# Side-chain substitutions in a minibinder against Immunity protein 26

The site on Immunity protein 26 posed a mixed chemical problem: its loops and strands placed aromatic and aliphatic side chains beside charged groups and exposed backbone. A partner had to cover nonpolar surface without leaving polar atoms stranded. All structures and binding outcomes described here came from computation, and none was measured.

Target sequence: MGRKSYNEGDVFLIPMHDGRFAVCQVICALRDRFKKAFSFGVMSIQRDETVSLEDGEFLVYSYGKRKSNVIFTSPKLLKDGTWRIIGNIPLTPAKKELQVFQCAGGVYNGDEFIRMVPPEEYSQYITMGVAGFELVQNHLLEMSNDK

Starting sequence of the 94-residue minibinder: SKEEAFQFLLSHLNPEQQFVMKGMKEYADKYIGDPKEDLEDLRQVLNQFAFMLNDLGIDTEELMKKIENAKSKEELAEIIQKDAFEGLGKSFLN

Structure prediction before any mutation:
Amino acid sequence: MGRKSYNEGDVFLIPMHDGRFAVCQVICALRDRFKKAFSFGVMSIQRDETVSLEDGEFLVYSYGKRKSNVIFTSPKLLKDGTWRIIGNIPLTPAKKELQVFQCAGGVYNGDEFIRMVPPEEYSQYITMGVAGFELVQNHLLEMSNDK
Amino acid sequence: SKEEAFQFLLSHLNPEQQFVMKGMKEYADKYIGDPKEDLEDLRQVLNQFAFMLNDLGIDTEELMKKIENAKSKEELAEIIQKDAFEGLGKSFLN
């Protein structure tokens, strides 16, 4: 299984603990330094597994006093098929802007390092916080309740 | 001492690992005790330092789980001091 078993724009399903399904789209398929993580947005949450492949805006969750529509997590379940890929939709320009993130003071566009920034500037960027799978489930539940 | 433990840890790291570890220490020292800082923001930033260290070859998977599960800033501070700055260096004592 190579690192290219999933790609930016891939649409995939996360089975939620309560039996629903989150319809998600890969934002960053990270290959280099950050290869143990990837980022995605959630387009919808549904009761059944039957999904038409359509583009949609990403749902928002709260993390502390901030809001985000981007989740970083391990690609393990995506690579092993537990999170099933159902197709690919090219990222819109707006969604490509979500590929810029900050991690440990470095600003990156996907795998490309851009520059260092001081901690006072971290909040200007999407901040990489690699969520464990239970935290992912909690974010999904929150997104469904914010409706 | 806490400083001696941290310097021992650094002495076993390559320059890139040291740079990230020092950044983590500087951030922790400045922000964990700041009453204005939200636990979730602190958790997120400390998690990213631990993730970077893991990418650089330091086993931080257990540390990241503890950071994710911390229930308070006091617990987070204890985790960072004991499991990161003191704990990660213990693998080099033998």
């Amino acid at each position: 299984m190579g690192r290219k078993s999933y790609n930016e724009g891939d649409v995939f399903l996360i089975p939620m603990h309560d039996g629903r399904f989150a319809v998600c789209q890969v934002i960053c398929a990270l290959r280099d330094r950050f290869k143990k993580a990837f980022s995605f947005g959630v387009m919808s949450i549904q009761r059944d597994e039957t999904v038409s492949l359509e583009d949609g805006e990403f749902l928002v969750y709260s993390y502390g006093k901030r809001k985000s529509n981007v989740i970083f997590t391990s690609p393990k379940l995506l690579k092993d098929g537990t999170w099933r890929i159902i197709g690919n939709i090219p990222l819109t320009p707006a969604k490509k802007e979500l590929q810029v993130f900050q991690c440990a003071g470095g600003v990156y566009n996907g795998d490309e390092f851009i520059r260092m920034v001081p901690p006072e500037e971290y909040s200007q960027y999407i901040t990489m916080g690699v969520a464990g799978f239970e935290l992912v489930q909690n974010h999904l539940l929150e997104m469904s309740n914010d409706k | 001492s806490k400083e001696e433990a941290f310097q021992f840890l650094l002495s076993h790291l390559n320059p890139e690992q040291q740079f990230v570890m020092k950044g983590m220490k500087e951030y922790a020292d400045k922000y964990i005790g700041d009453p204005k800082e939200d636990l979730e923001d602190l958790r997120q930033v400390l998690n990213q330092f631990a993730f970077m260290l893991n990418d650089l070859g330091i086993d931080t998977e257990e540390l990241m789980k503890k950071i994710e599960n911390a229930k308070s800033k006091e617990e987070l501070a204890e985790i960072i001091q004991k499991d990161a700055f003191e704990g990660l260096g213990k693998s080099f004592l033998n």

Helix 3 of the binder formed most of the interface, assisted by helices 2 and 4. All mutations were in the binder, and each trial was compared with the parent sequence, meaning the best design up to that point.

## Trial 1: p.Phe51Tyr

The p.Phe51Tyr mutation was predicted to impair binding and was dropped. On helix 3, Phe51 had nestled among target Phe34, Lys36, Ala37, Met128 and Val130, whereas the variant could not be placed reliably. This largely nonpolar pocket probably offered little compensation for burying a hydroxyl.

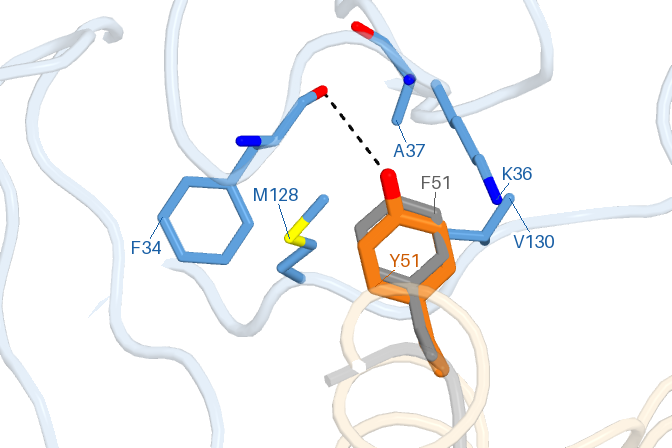
The p.Phe51Tyr site, with the old side chain gray, the new one orange, and target residues including Phe34, Met128 and Val130 blue. Only one of the repeated predictions is pictured each time, with dashes for its possible hydrogen bonds; the text counts only contacts that most of the models share.

## Trial 2: p.Tyr31Val

The predicted effect of p.Tyr31Val was neutral, so the parent sequence stood. Valine lost the helix 2 tyrosine's contact with target Pro119, suggesting that this contact was dispensable. Elsewhere, binder Asn47 reached target Gly129, while binder Met52 left target Arg33 and Phe34.

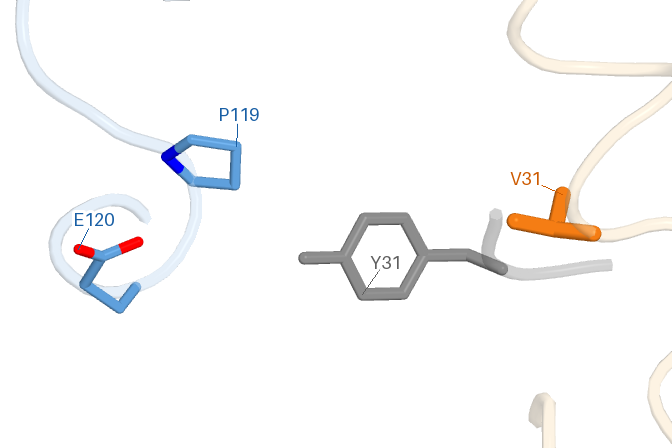
The p.Tyr31Val mutation beside target Pro119 and Glu120.

## Trial 3: p.Gln44Ala

The p.Gln44Ala variant was expected to be a weaker binder and was set aside. Gln44, on helix 3, had rested against target Tyr63, Thr127 and Gly129. Alanine was presumably too short to cover that surface, although its modelled position was uncertain.

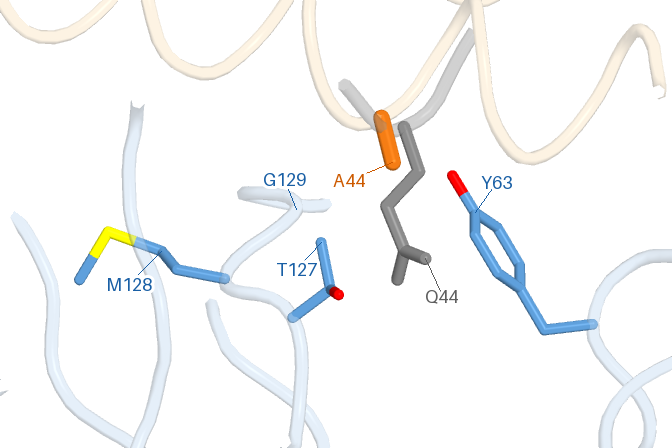
The p.Gln44Ala mutation with target Tyr63, Thr127 and Gly129.

## Trial 4: p.Gln48Lys

Introducing p.Gln48Lys was expected to hurt greatly, and glutamine stayed. From helix 3, Gln48 had touched target Cys103 and Met128 and hydrogen-bonded to the backbone of Ala104 and Met128. No dependable arrangement emerged for lysine, which cannot accept hydrogen bonds and may have been costly to bury.

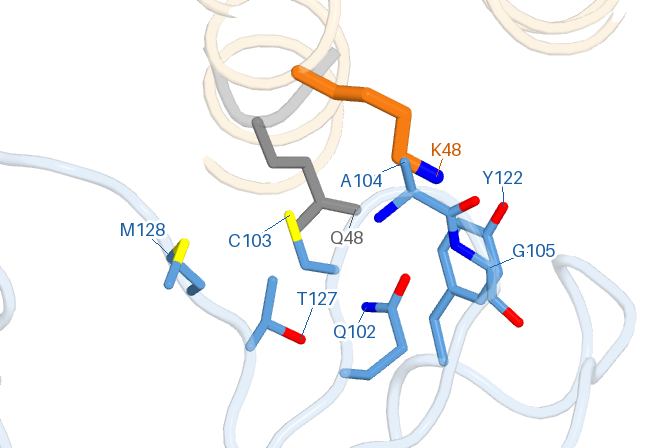
The p.Gln48Lys variant overlaid on the earlier pose, near target Cys103, Ala104 and Met128.

## Trial 5: p.Gln44Tyr

For p.Gln44Tyr, the predicted effect was negative, and the parent sequence remained. The model left unresolved whether tyrosine could keep glutamine's contacts with target Tyr63, Thr127 and Gly129. Together with alanine, this result suggested a preference for a flexible, medium-sized side chain.

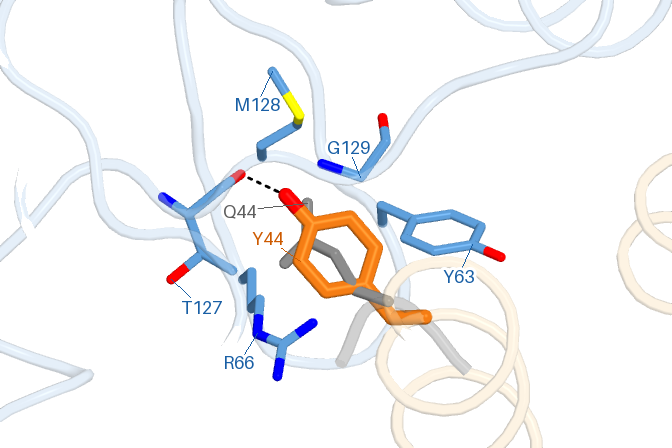
The p.Gln44Tyr mutation near target Tyr63, Arg66 and Thr127.

## Trial 6: p.Gln44Glu and p.Asp55Val

Together, p.Gln44Glu and p.Asp55Val were predicted to improve binding greatly, and both entered the parent sequence. Glu44 preserved glutamine's packing and added a salt bridge to target Arg66. Farther along helix 3, Val55 gave up aspartate's salt bridge to target Arg33 but lay against both Arg33 and Phe34. Binder Gln48 also exchanged a hydrogen bond to the target Met128 backbone for one to Gln102. Either charge pairing or added nonpolar contact could have contributed, since neither mutation was tested alone.

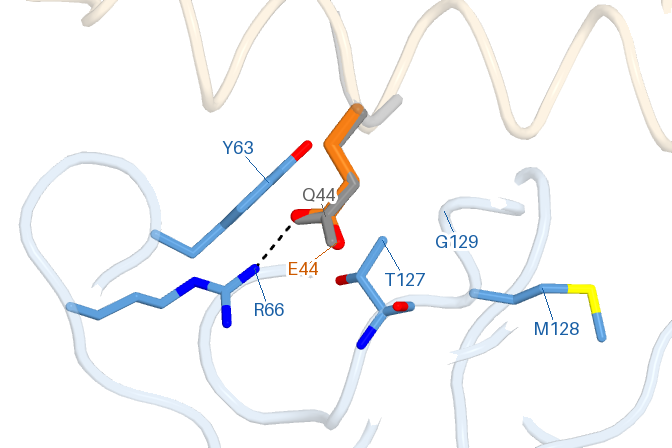
The p.Gln44Glu mutation with target Tyr63, Arg66 and Thr127.

## Trial 7: p.Met52Trp

With p.Met52Trp, the design was expected to be a far weaker binder and was discarded. The helix 3 methionine had contacted target Phe34 and Ala104, and tryptophan reached Arg33 and Cys103 as well. These contacts did not explain the loss, though the rigid indole may have fitted with strain.

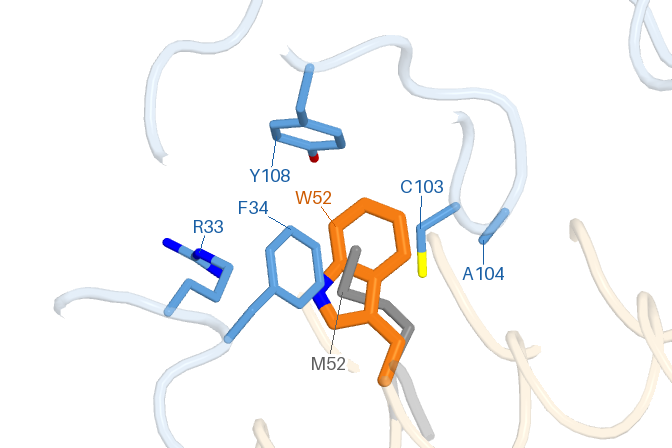
The p.Met52Trp mutation among target Arg33, Phe34, Cys103 and Ala104.

## Trial 8: p.Glu68Lys

The charge reversal p.Glu68Lys was predicted to impair binding severely and was not kept. Glu68, on helix 4, had hydrogen-bonded to the target Gly132 backbone and leaned on Leu135. The variant's placement was uncertain, but lysine plausibly failed to replace glutamate as a hydrogen-bond acceptor.

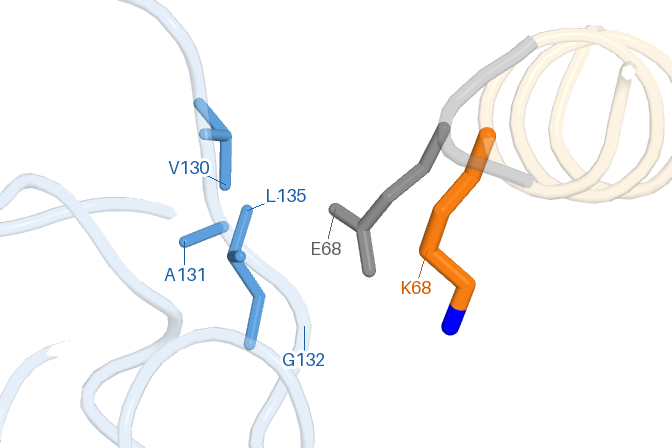
The p.Glu68Lys mutation beside target Gly132 and Leu135.

## Trial 9: p.Glu44Tyr and p.Glu68Trp

Combining p.Glu44Tyr with p.Glu68Trp had a strongly negative predicted effect, so both glutamates stayed. Tyr44 gained a hydrogen bond to the target Thr127 backbone but forfeited the Arg66 salt bridge. Trp68 touched target Tyr63 and Leu135 without bonding to Gly132, and binder Glu40 gained a hydrogen bond to Tyr63. The new contacts apparently could not compensate, although each mutation's share remained unknown.

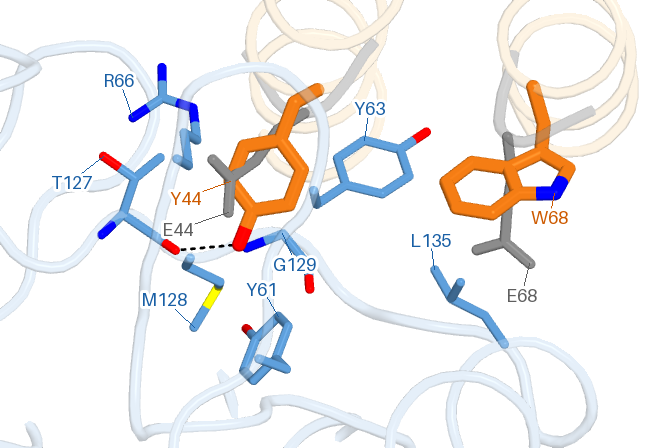
The p.Glu44Tyr and p.Glu68Trp mutations with target Tyr63, Arg66, Thr127 and Leu135.

## Trial 10: p.Gln48Arg

The p.Gln48Arg mutation was expected to hurt considerably and was dropped. Glutamine had sat against target Cys103 and Ala104, hydrogen-bonding to Gln102 and the Ala104 backbone. Like lysine, arginine yielded no trustworthy complex, suggesting that this space accommodated long cations poorly.

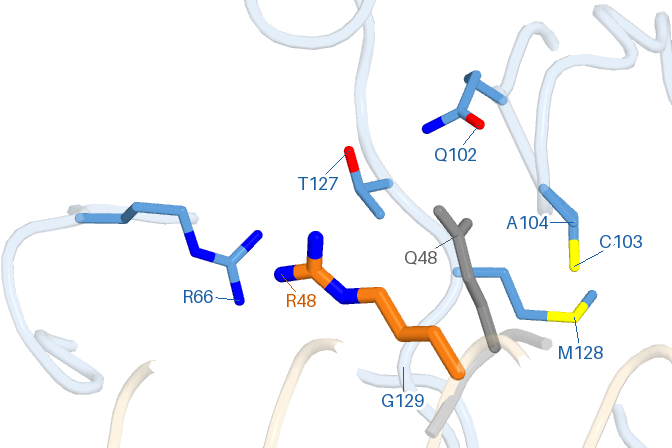
The p.Gln48Arg mutation near target Gln102, Cys103 and Ala104.

## Trial 11: p.Glu40Asn

The p.Glu40Asn mutation was expected to help and was carried forward. This helix 3 position traded a hydrogen bond to the target Gly64 backbone for contact with Tyr63, whose ring may have suited a shorter, neutral amide. Other shifts complicated that reading: binder Tyr27 reached target Pro119 and binder Gln48 gained contacts, while binder Asn47 lost its bond to target Val130 and binder Met52 left target Ala104.

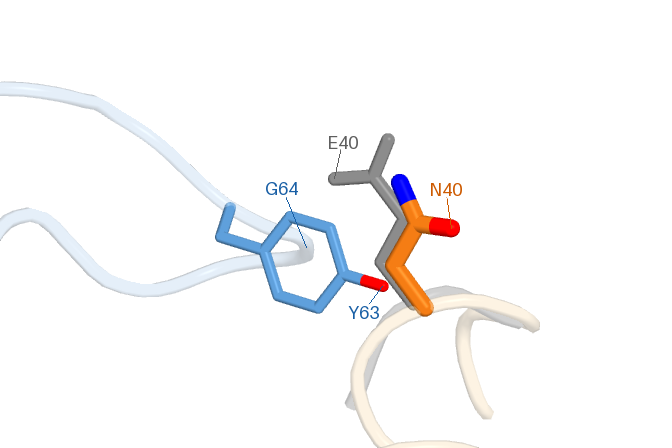
The p.Glu40Asn mutation beside target Tyr63 and Gly64.

## Trial 12: p.Gln48Ser

The p.Gln48Ser variant was expected to be a stronger binder and became the parent sequence. Serine relinquished target Gln102, Thr127 and Met128 but kept the Cys103 contact and the Ala104 backbone hydrogen bond. Binder Asp41 gained a salt bridge to target Arg66, Asn47 regained its bond to target Val130, and Phe49 met target Tyr122, although Tyr27 left target Pro119. A small polar residue perhaps let helix 3 settle more comfortably.

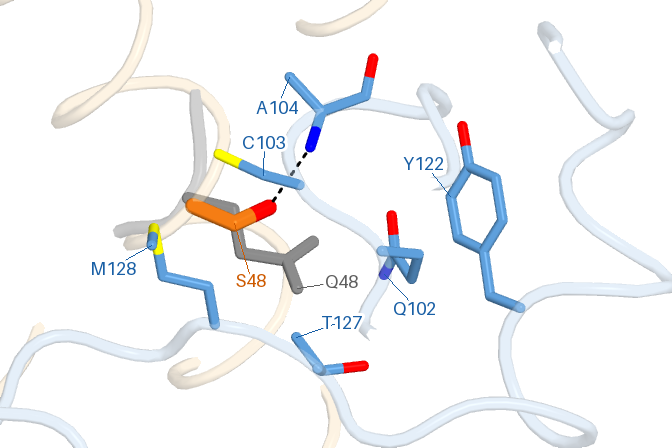
The p.Gln48Ser mutation with target Gln102, Cys103, Ala104 and Met128.

## Trial 13: p.Tyr31Phe and p.Asp41Glu

Pairing p.Tyr31Phe with p.Asp41Glu left predicted binding essentially unchanged, and neither was retained. Phe31 still met target Pro119 without the hydroxyl. On helix 3, Glu41 lost aspartate's bonds to target Arg66 and the Lys65 backbone, merely grazing Arg66 and Ser123. Those bonds seemed dispensable, unless the mutations offset each other.

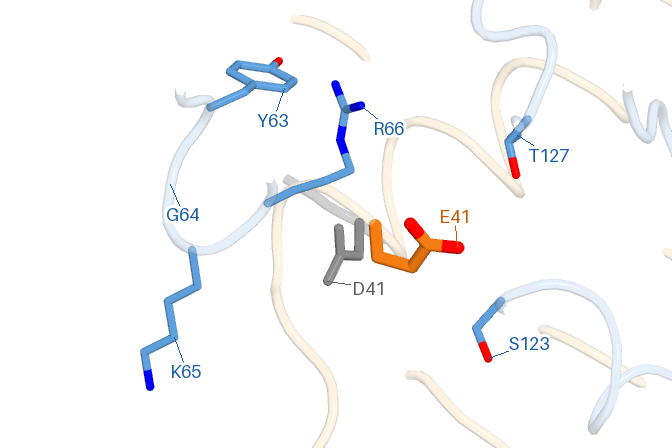
The p.Asp41Glu mutation near target Lys65, Arg66 and Ser123.

## Trial 14: p.Asp41His and p.Asn47Asp

The joint predicted effect of p.Asp41His and p.Asn47Asp was neutral, leaving the parent sequence in place. His41 replaced aspartate's polar bonds with packing against target Arg66 and Ser123. Asp47, also on helix 3, kept the target Val130 backbone bond and added contact with Gly129. Binder Glu44 lost its salt bridge too, a reason for caution in crediting that bridge for trial 6.

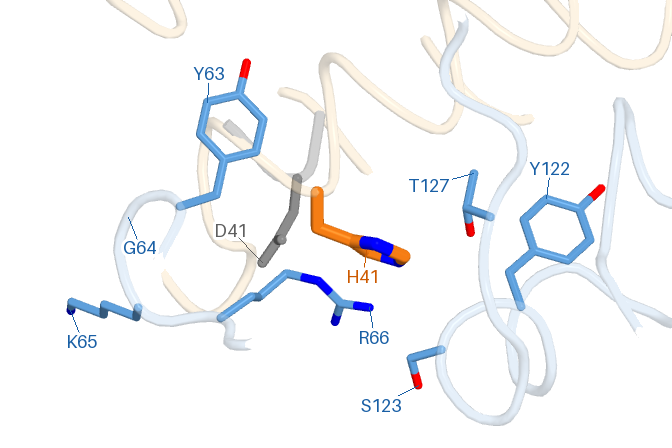
The p.Asp41His mutation near target Lys65, Arg66 and Ser123.

## Trial 15: p.Ser48Lys and p.Phe51Val

The combination of p.Ser48Lys and p.Phe51Val was predicted to impair binding sharply and was discarded. No reliable binding geometry remained. Lysine probably disrupted serine's fit at target Cys103 and Ala104, and valine may have underfilled phenylalanine's pocket, but their effects could not be separated.

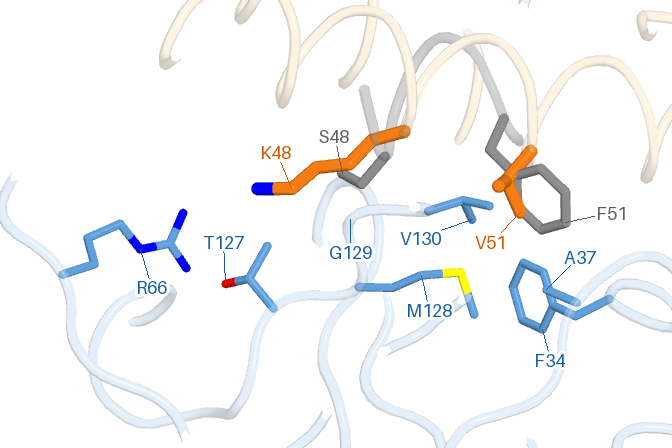
The p.Phe51Val and p.Ser48Lys mutations with target Phe34, Met128 and Val130.

## Trial 16: p.Asn40Glu and p.Phe51Gly

A design carrying p.Asn40Glu and p.Phe51Gly was expected to be a much weaker binder and was not kept. Glu40 lost asparagine's contact with target Tyr63 and only brushed Gly64, while Gly51 vacated the nonpolar pocket. The binder shifted, separating its Asp38 from target Gly64 and its Asn54 from target Lys36. Losing the ring was a likely cause, though reversing trial 11 may also have mattered.

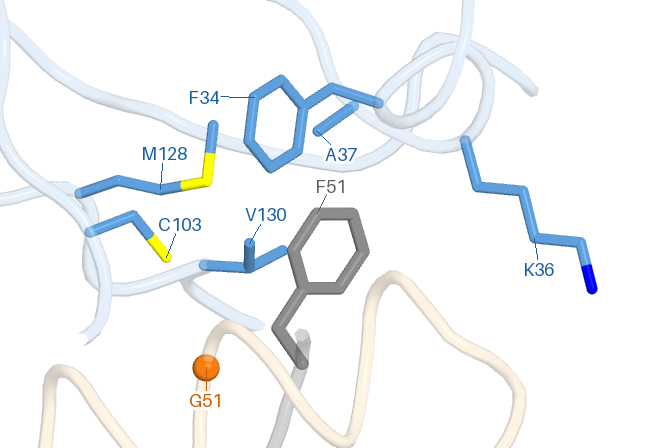
The p.Phe51Gly mutation facing target Phe34, Lys36, Met128 and Val130.

## Trial 17: p.Lys36Asp

The p.Lys36Asp mutation was expected neither to help nor to hurt, and lysine stayed. The binder's Lys36, in a loop, had made a backbone hydrogen bond with target Lys65. Aspartate made no lasting contact, implying that this link contributed little.

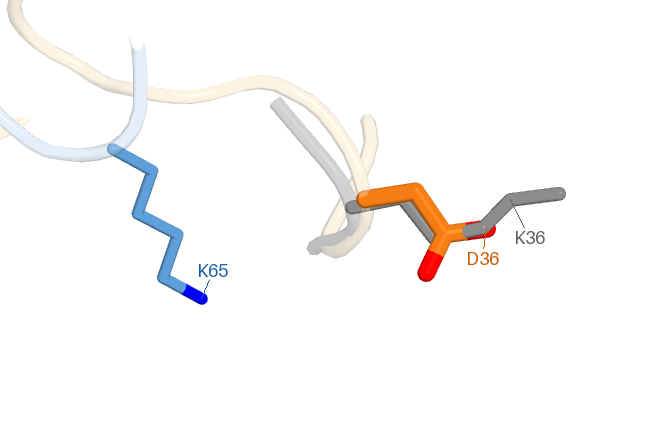
The binder's p.Lys36Asp mutation beside target Lys65.

## The design with p.Glu40Asn, p.Gln44Glu, p.Gln48Ser and p.Asp55Val

The best design arose in trial 12. Its interface was modelled with confidence, and it was expected to be a far stronger binder than the starting design.

Final sequence: SKEEAFQFLLSHLNPEQQFVMKGMKEYADKYIGDPKEDLNDLREVLNSFAFMLNVLGIDTEELMKKIENAKSKEELAEIIQKDAFEGLGKSFLN

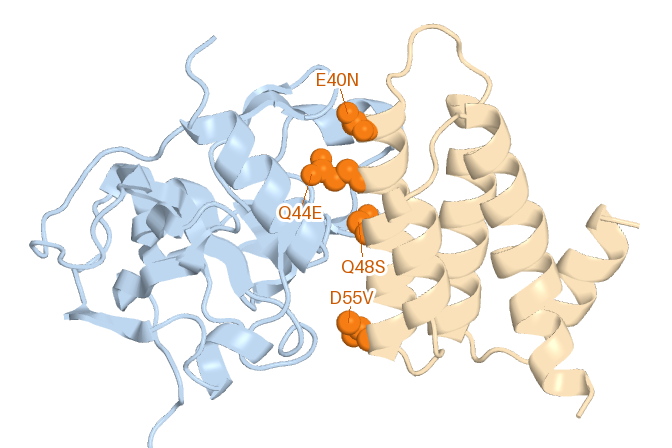
The whole final complex, with the target pale blue, the binder pale orange and side chains that differ from the start as orange spheres.

The predictions favored an interface carried by binder helix 3, with phenylalanine at 51 in the pocket around target Phe34, Met128 and Val130, and flexible methionine at 52. They preferred small, polar serine at 48 against the target Ala104 backbone, and neutral asparagine at 40 beside target Tyr63. Glutamate at 44 and valine at 55 were favored as a pair, as was a helix 4 glutamate at 68 bonding to the target Gly132 backbone. Binder positions 31, 36, 41 and 47 tolerated the substitutions tried. The predictions argued against long cations at 48, alanine or tyrosine at 44, tryptophan at 52, lysine at 68, and hydroxylating or removing the ring at 51.